# An antibody Fv against a fungal peptidylprolyl isomerase

A lone tryptophan sits in a helix at the site addressed on this target, a peptidylprolyl isomerase from Hypocreales. Every structure here is a prediction, and effects on binding are computed from those models, not measured.

Target: MGVTKTTHTAGNGAQPSNGDTVTIEYTGYLKDPSKPNNKGDKFDSSVGRGDFVVKIGVGQVIKGWDEGVTKMKVGEKATLDISSDYGYGAKGFPGHIPPNSDLIFDVELKNVKK

Starting binder: VH: DVQLQESGPSLVKPSQTLSLTCSVTGDNVNIGFWSWIRKFPGNRLEYMGYVFSFHTRYYNPSLKSRISITRDTSKNQYYLDLNSVTTEDTATYYCANSHFDYWGQGTLVTVSA VL: DIVLTQSPATLSVTPGNSVSLSCRASQSVSNDFHWYQQKSHESPRLLIKAVSTLASGIPSRFSGSGSGTDFTLSINSVETEDFGMYFCQQITRSSVTFGGGTKLEIK

The two are predicted to dock like this:
């Protein structure tokens, strides 16, 4: 039913607009309410592999990122709590993301280029 | 509709690197995992590996160190590089989407001196 | 890792008869288990997903069953367009493997 952003470190830099290129460090987990901070199995991360660079707000990533990251400022570290319909939906991905999985992403917005 | 199409050379010499491109329309290579599969003479299929989301990769252990799967987010394409090929790498190469309900037409690559 | 063994390797059948194709896993696998058909000079075609669910556009004469280590693809009243190769596949987070295939040919 959407994305909820919880800010851990405030940013004071630029806020991305739709179509801007963002540089992000992230870690993604399946949401599991039985686990600390609702973080279940990790399914993807950029940590130790180079930052992720992508256009935001234009459907090149899941909807939860398009809506969550565009509310962040450069320097911000936040957690995005993303409902399955803003993630990978009813289909999921075989062997990786079960059907109807809610997601937790830890995200740091490192740069925005217009 | 989702469409995938392989492109690249049809003939590669032993010891060279085989490089193939999968072009995708109707879906987004940044979301989900995107696969390479090959079929050998004699009709055996081998799953080669995938790129998942942005940074997670899986490579078949039998191809370890020789295989790299990458993607270009701006072109909606993903790539196979297979190093140090031998005649045993002669096969038809396919790309496929996360659910394996869409496959490319396949491209025959022959490794021959 | 997980080996899928398909049997028989070749199955000769007269059109109109029914057949069953077997796929056995070396260890228990999840329900992310699929069946494919591949005809000469064509790409693999998804027939059955998640053990028993027909993929879009697949005739109801195809069906799948099984769990754990033993899986079966059944074809009721084989038609001439059904001849070709059949593959099983299992998917886990860190392993995707295909069976060796069963060739379905005209008797």
């Amino acid at each position: 039913m959407g994305v909820t952003k919880t800010t851990h470190t405030a940013g004071n830099g630029a806020q991305p607009s739709n179509g801007d290129t963002v540089t992000i460090e992230y870690t993604g987990y399946l949401k599991d309410p039985s686990k600390p901070n609702n973080k279940g199995d990790k399914f993807d991360s950029s940590v130790g592999r180079g930052d992720f660079v992508v256009k935001i707000g234009v459907g090149q990533v899941i909807k939860g990122w398009d809506e969550g990251v565009t509310k962040m400022k450069v320097g911000e570290k936040a957690t995005l709590d993303i409902s399955s319909d803003y993630g990978y939906g009813a289909k999921g991905f075989p062997g990786h993301i079960p059907p109807n999985s809610d997601l937790i992403f830890d995200v740091e917005l490192k740069n925005v280029k217009k | 509709d989702v469409q995938l199409q392989e492109s690249g050379p049809s003939l590669v010499k032993p010891s060279q690197t085989l490089s193939l491109t999968c072009s995708v329309t109707g879906d987004n290579v940044n979301i989900g995992f995107w696969s390479w599969i090959r079929k050998f003479p004699g009709n055996r299929l081998e799953y080669m590996g995938y790129v998942f989301s942005f940074h997670t990769r899986y490579y078949n252990p039998s191809l370890k160190s020789r295989i790299s799967i990458t993607r270009d987010t701006s072109k909606n394409q993903y790539y196979l590089d297979l190093n140090s090929v031998t005649t045993e790498d002669t096969a038809t190469y396919y790309c496929a989407n996360s659910h394996f309900d869409y496959w490319g037409q396949g491209t025959l690559v022959t490794v021959s001196a | 890792d997980i080996v899928l063994t398909q049997s028989p390797a070749t199955l000769s059948v007269t059109p109109g008869n029914s057949v069953s194709l077997s796929c056995r896993a070396s260890q228990s696998v999840s329900n992310d288990f699929h069946w494919y058909q591949q005809k000469s000079h064509e790409s693999p075609r998804l027939l059955i997903k998640a053990v028993s669910t027909l993929a879009s556009g697949i005739p109801s004469r195809f069906s799948g069953s099984g769990s754990g280590t033993d899986f079966t693809l059944s074809i009721n009243s084989v038609e001439t367009e059904d001849f070709g190769m059949y593959f099983c596949q299992q998917i886990t987070r860190s392993s995707v493997t295909f069976g060796g295939g069963t060739k379905l040919e005209i008797k």

Binder residues are marked HC (heavy chain) or LC (light chain); unmarked residues are the target's. Numbering is sequential along each chain, not by an antibody scheme. Each variant is made from, and compared with, the baseline: the best design so far.

## The aromatic contacts

HC Asn28 hydrogen-bonds to the Gly59 and Gln60 backbone, HC Phe33 touches Phe93, Pro94 and His96, and HC Phe52 touches Phe43, Asp44, His96 and Ile97. What do HC Asn28Gln, HC Phe33Met and HC Phe52Trp do?

Result: Predicted affinity decreases. The glutamine and methionine only graze the target, and the tryptophan gains Phe93 but loses Phe43 and Asp44. A looser fit probably explains it.

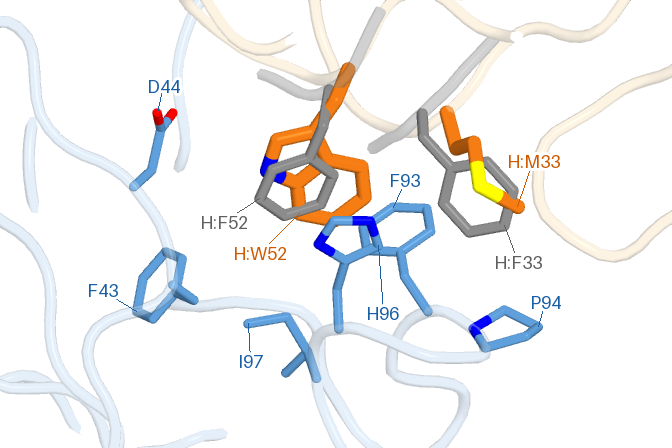
HC Phe52Trp and HC Phe33Met near Phe43, Phe93 and His96, with old side chains gray, new ones orange and target residues blue. Throughout, dashed lines are the polar contacts of just the one model drawn; the description keeps to bonds found in a majority of the models.

HC Phe54 nestles among Tyr26, Phe52, Val61 and Trp65, while HC His99 lies along Lys91, Phe93 and Pro94. How do HC Phe54Tyr and HC His99Tyr fare, together with HC Phe33Leu?

Result: The modelled interface improves, and all three enter the baseline. HC Tyr54 keeps its packing and adds hydrogen bonds to the Ile62 backbone and, through its own backbone, to Asp44. HC Tyr99 preserves the histidine's contacts, and HC Leu33 touches only His96. A hydroxyl finding a partner in a greasy pocket is a plausible source of the gain.

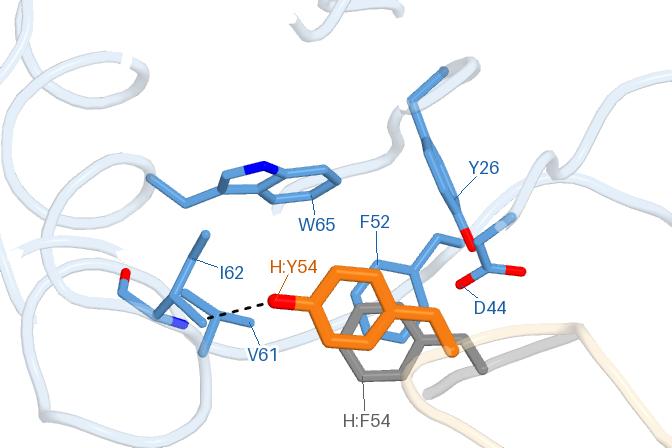
HC Phe54Tyr among Tyr26, Phe52, Val61, Ile62 and Trp65.

LC Arg93 forms a salt bridge with Asp41, LC Ile91 touches Pro94, and HC Phe52 now meets Phe43, Phe93 and Ile97. What follows from HC Phe52Pro, LC Ile91Tyr and LC Arg93Met?

Result: This variant is far less likely to bind, by the model, and has no reliable placement. Losing both an aromatic ring and a charge pair could account for that.

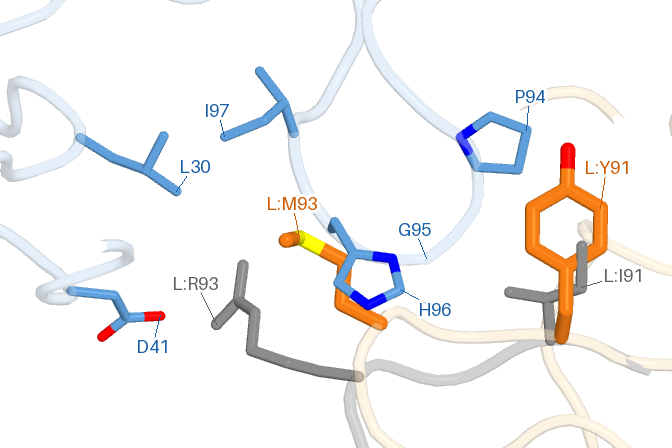
LC Arg93Met and LC Ile91Tyr, overlaid on the baseline pose near Asp41, Pro94 and His96.

## Around Gln60 and Asp44

HC Asn30 hydrogen-bonds to the Gln60 backbone, and HC Tyr50 to His96. What is the effect of HC Asn30Leu with HC Tyr50Ser?

Result: Predicted affinity increases, and both are carried forward. The leucine packs against the target's Phe52 and Gln60. The serine makes no lasting contact, but HC Tyr58 now meets His96 and HC Ser53 bonds to Asp44. Nonpolar packing and room for neighbours to settle may both contribute.

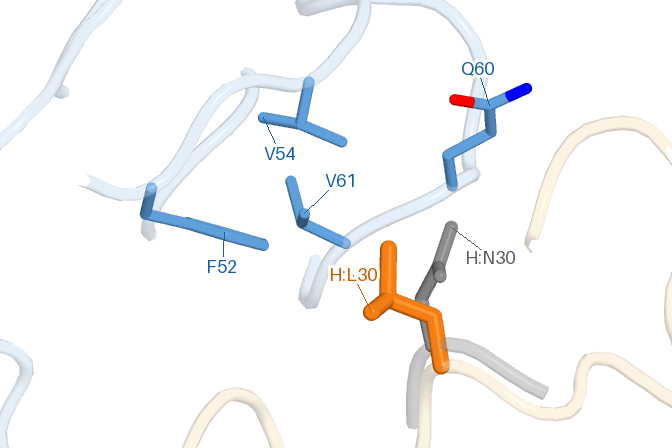
HC Asn30Leu beside Phe52, Val54, Gln60 and Val61.

HC Ser53 hydrogen-bonds to Asp44 and Tyr88, and LC Arg93 still pairs with Asp41. Where do HC Ser53Tyr and LC Arg93Ser lead?

Result: The modelled interface deteriorates sharply. The tyrosine packs against Tyr88 without either hydrogen bond, the salt bridge disappears, and HC Tyr54 loses its bond to Ile62. The bulky ring may displace the loop just as the charge anchor goes.

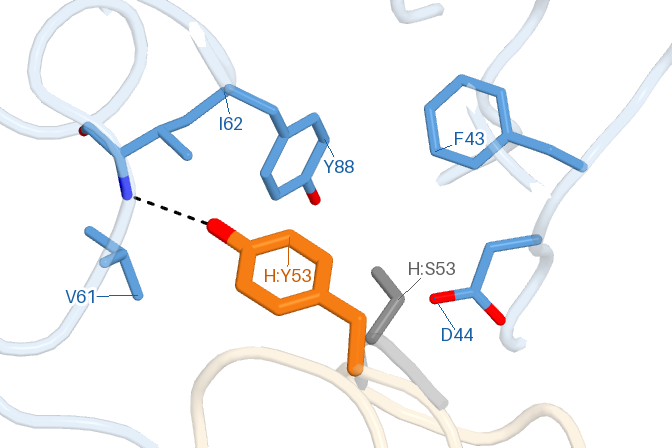
HC Ser53Tyr near Phe43, Asp44 and Tyr88.

HC Leu30 touches Phe52 and Gln60, HC Leu33 touches His96, and HC Thr56 hydrogen-bonds to Asp44 and the Phe43 backbone. What about HC Leu30Asn, HC Leu33Gly and HC Thr56Ser?

Result: The set is expected to hurt. The serine keeps the threonine's bonds and the asparagine bonds to Gln60 again, but both the glycine and HC Phe52 lose His96. Reduced packing is the likelier cause.

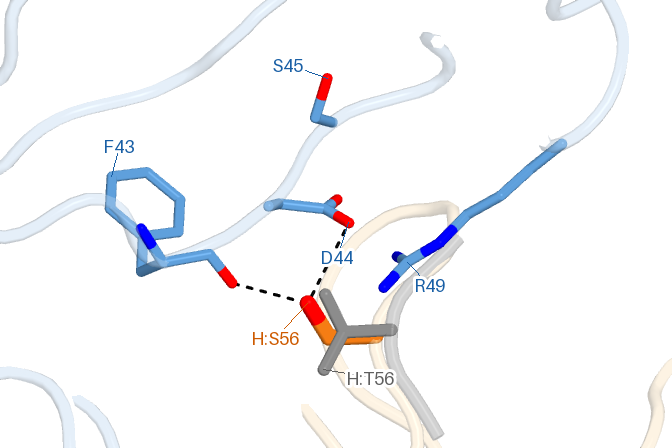
HC Thr56Ser beside Phe43, Asp44, Ser45 and Arg49.

## The pocket and the Lys91–Ile97 loop

HC Asn28 bonds to the Gln60 backbone, HC Phe52 contacts Phe43, Phe93, His96 and Ile97, and HC Tyr54 fills the Trp65 pocket. How does the model respond to HC Asn28Ser, HC Phe52Leu and HC Tyr54Phe?

Result: Predicted affinity decreases steeply, and the placement becomes uncertain. The starting design docked with HC Phe54, so the missing hydroxyl seems an incomplete explanation. Leucine may be a poor stand-in for the flat ring of HC Phe52.

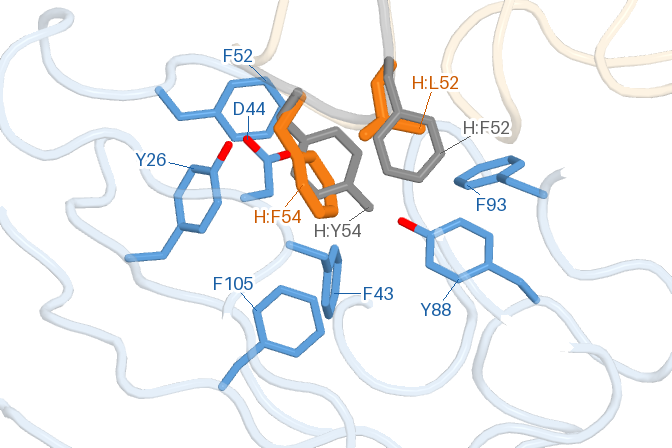
HC Tyr54Phe and HC Phe52Leu near Tyr26, Phe43, Phe52 and Phe93.

With HC Leu30 against Phe52 and Gln60, and HC Phe52 in its largely nonpolar niche, what do HC Leu30Thr and HC Phe52Arg bring?

Result: Binding becomes much less likely in the model, which settles on no clear arrangement. Arginine presumably puts a charge where nothing compensates for it.

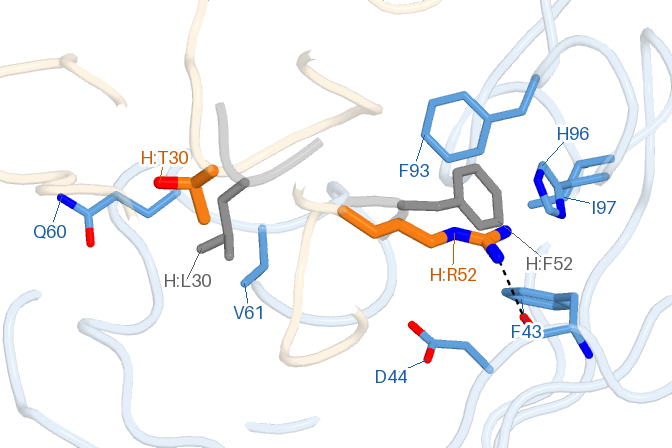
HC Phe52Arg and HC Leu30Thr near Phe43, Gln60, Phe93 and Ile97.

HC Gly32 brushes Phe93, while HC Tyr99 covers Lys91, Phe93 and Pro94 and bonds to the Gly92 backbone. What happens with HC Gly32Leu and HC Tyr99Ile?

Result: The pair is expected to hurt badly, and no dependable complex emerges. Isoleucine lacks the ring and polar group that histidine and tyrosine share, and leucine may crowd the glycine's space.

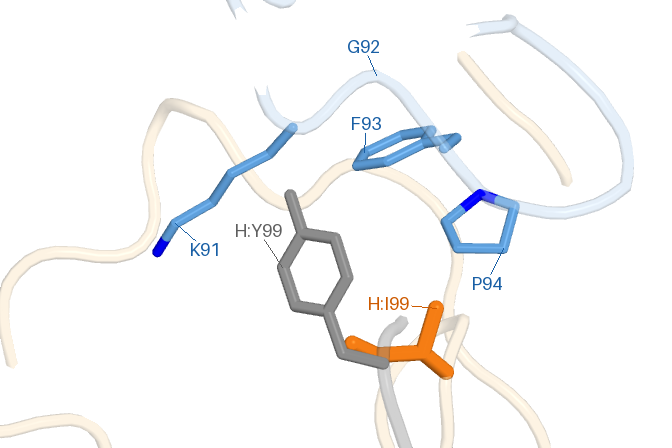
HC Tyr99Ile beside Lys91, Gly92, Phe93 and Pro94.

HC Tyr54 reaches Trp65 and Ile62, HC Tyr58 rests on His96, and LC Thr92 skims Gly95 and His96. How do HC Tyr54Leu, HC Tyr58Glu and LC Thr92Asn compare?

Result: The modelled interface deteriorates greatly, leaving the binder's position unresolved. Leucine probably underfills the aromatic pocket, though the ring against His96 is lost too.

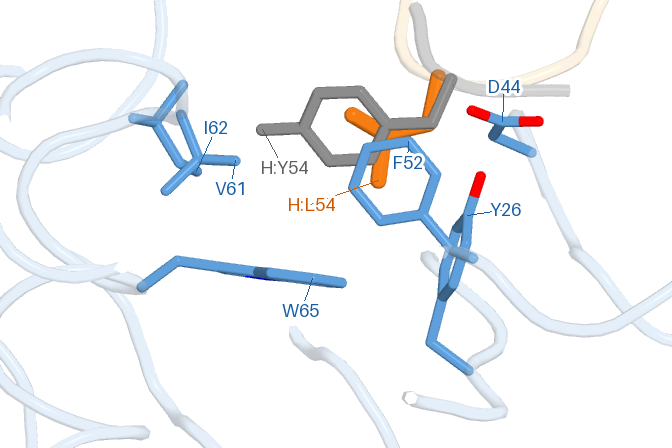
HC Tyr54Leu among Tyr26, Phe52, Val61 and Trp65.

HC Ser53 and HC Thr56 both hydrogen-bond to Asp44. What comes of HC Ser53Arg with HC Thr56Asp?

Result: Predicted affinity decreases drastically, with no trustworthy docking. Arginine could in principle pair with Asp44 but may not fit, and the new aspartate would likely repel that same carboxylate.

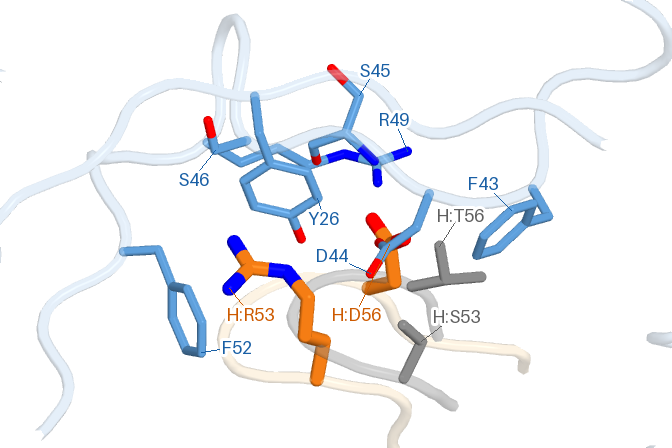
HC Ser53Arg and HC Thr56Asp, overlaid on the baseline pose near Phe43, Asp44 and Arg49.

HC Leu33 and HC Phe52 share His96, and the latter also meets Phe43, Phe93 and Ile97. What do HC Leu33Val and HC Phe52Tyr do?

Result: By the model, the variant is far less likely to bind, and its orientation is undetermined. The added hydroxyl may find neither room nor a partner, although the shorter valine could share the blame.

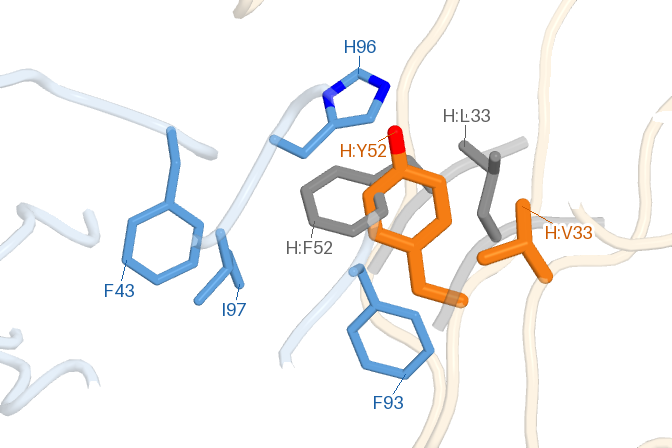
HC Phe52Tyr and HC Leu33Val near Phe43, Phe93, His96 and Ile97.

HC Tyr54 occupies the pocket and HC Tyr58 lies against His96. What is the outcome of HC Tyr54Lys with HC Tyr58Asn?

Result: A large decrease in affinity is predicted, without a credible complex. Burying lysine among aromatic rings is probably costly, and the His96 packing may go as well.

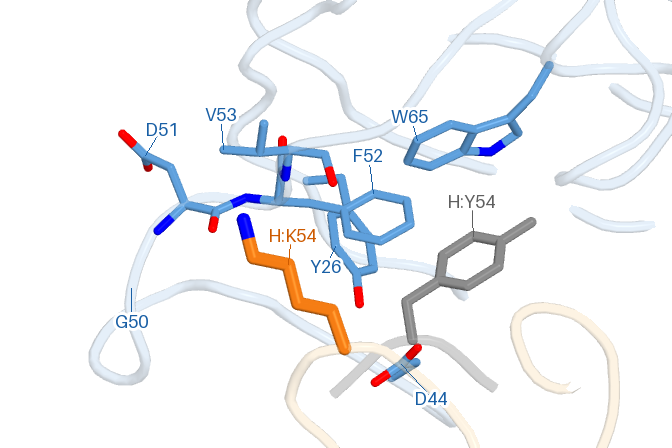
HC Tyr54Lys, overlaid on the baseline pose near Tyr26, Phe52 and Trp65.

## The light-chain edge

LC Asp32 and LC Ile91 both touch Pro94, and the aspartate also bonds to the Gly95 backbone. What do LC Asp32Gly and LC Ile91Val change?

Result: The modelled interface deteriorates markedly. Neither smaller residue keeps a stable contact, which suggests that Pro94 needs some cover from this side.

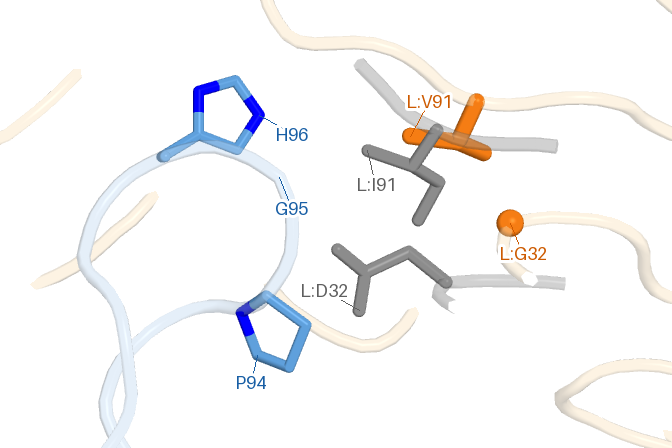
LC Ile91Val and LC Asp32Gly near Pro94, Gly95 and His96.

HC Ser53 bridges Asp44 and Tyr88, LC Asp32 meets Pro94 and Gly95, and LC Val96 has no regular contact. How do HC Ser53Thr, LC Asp32Pro and LC Val96Ile fare?

Result: They are expected to help, and all join the baseline. The threonine keeps the Tyr88 bond and packs against Asp44 without bonding to it. The proline covers Pro94 and Gly95, the isoleucine grazes His96, and HC Ile31 regains Phe93. Snugger packing seems to outweigh the lost hydrogen bonds and the loss of LC Ile91's contact.

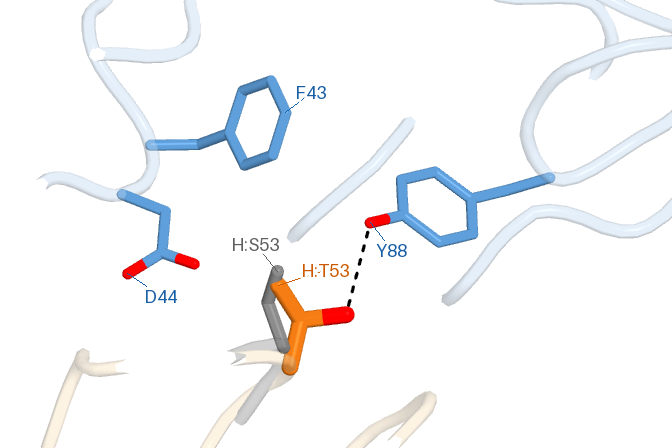
HC Ser53Thr beside Phe43, Asp44 and Tyr88.

HC Tyr58 touches His96, LC Pro32 covers Pro94 and Gly95, and LC Thr92 skims Gly95 and His96. What follows from HC Tyr58His, LC Pro32Tyr and LC Thr92Ser?

Result: Predicted affinity decreases. Both light-chain substitutions keep their contacts, but the histidine leaves the target, LC Arg93 stops packing against His96, and HC Phe52 loses Phe43. Thinner cover around His96 may be responsible.

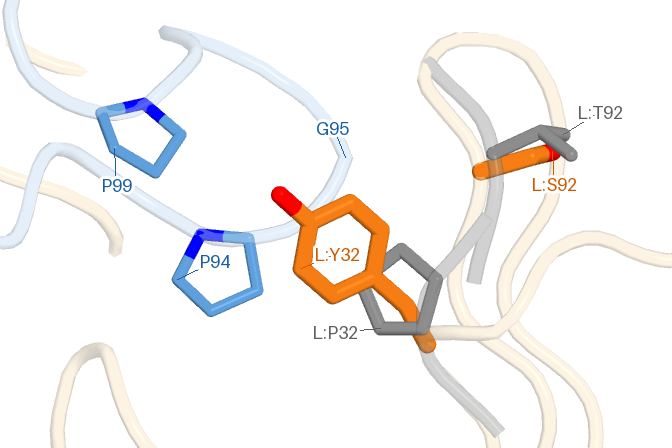
LC Pro32Tyr and LC Thr92Ser near Pro94, Gly95 and Pro99.

## The whole interface

The best design carries HC Asn30Leu, HC Phe33Leu, HC Tyr50Ser, HC Ser53Thr, HC Phe54Tyr, HC His99Tyr, LC Asp32Pro and LC Val96Ile. Its interface is confidently modelled, and it is far more likely to bind than the starting design, by the model.

Final binder: VH: DVQLQESGPSLVKPSQTLSLTCSVTGDNVLIGLWSWIRKFPGNRLEYMGSVFTYHTRYYNPSLKSRISITRDTSKNQYYLDLNSVTTEDTATYYCANSYFDYWGQGTLVTVSA VL: DIVLTQSPATLSVTPGNSVSLSCRASQSVSNPFHWYQQKSHESPRLLIKAVSTLASGIPSRFSGSGSGTDFTLSINSVETEDFGMYFCQQITRSSITFGGGTKLEIK

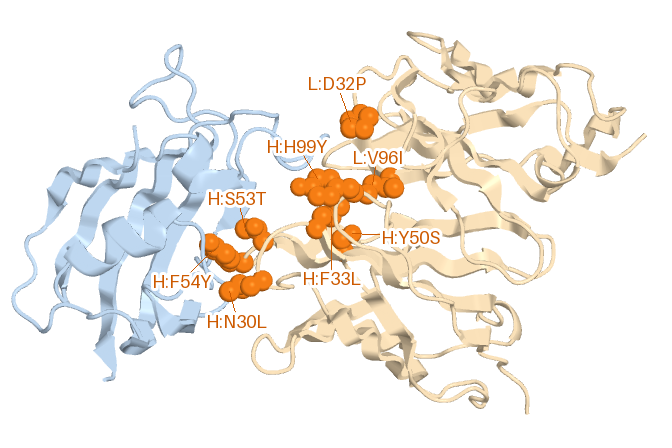
The final complex, with the target pale blue, the binder pale orange and side chains that differ from the start as orange spheres.

Because substitutions came in groups, individual credit remains an inference. The predictions favor two aromatic anchors: HC Tyr54 in the Trp65 pocket, bonded to the Ile62 backbone, and HC Phe52 between Phe43 and the Lys91–Ile97 loop. Every variant replacing that phenylalanine fares worse.

Around Asp44, they favor small hydroxyl side chains at HC 53 and HC 56. Along the loop, they favor tyrosines at HC 58 and HC 99, leucine at HC 33 and compact cover of Pro94 from LC Pro32. At the edges, HC Leu30 suits the target's Phe52, and LC Arg93 supplies a positive charge for Asp41.

They disfavor charged or aliphatic replacements for either anchor, bulk at HC 53, an acid facing Asp44, and stripping the packing from Pro94 or His96.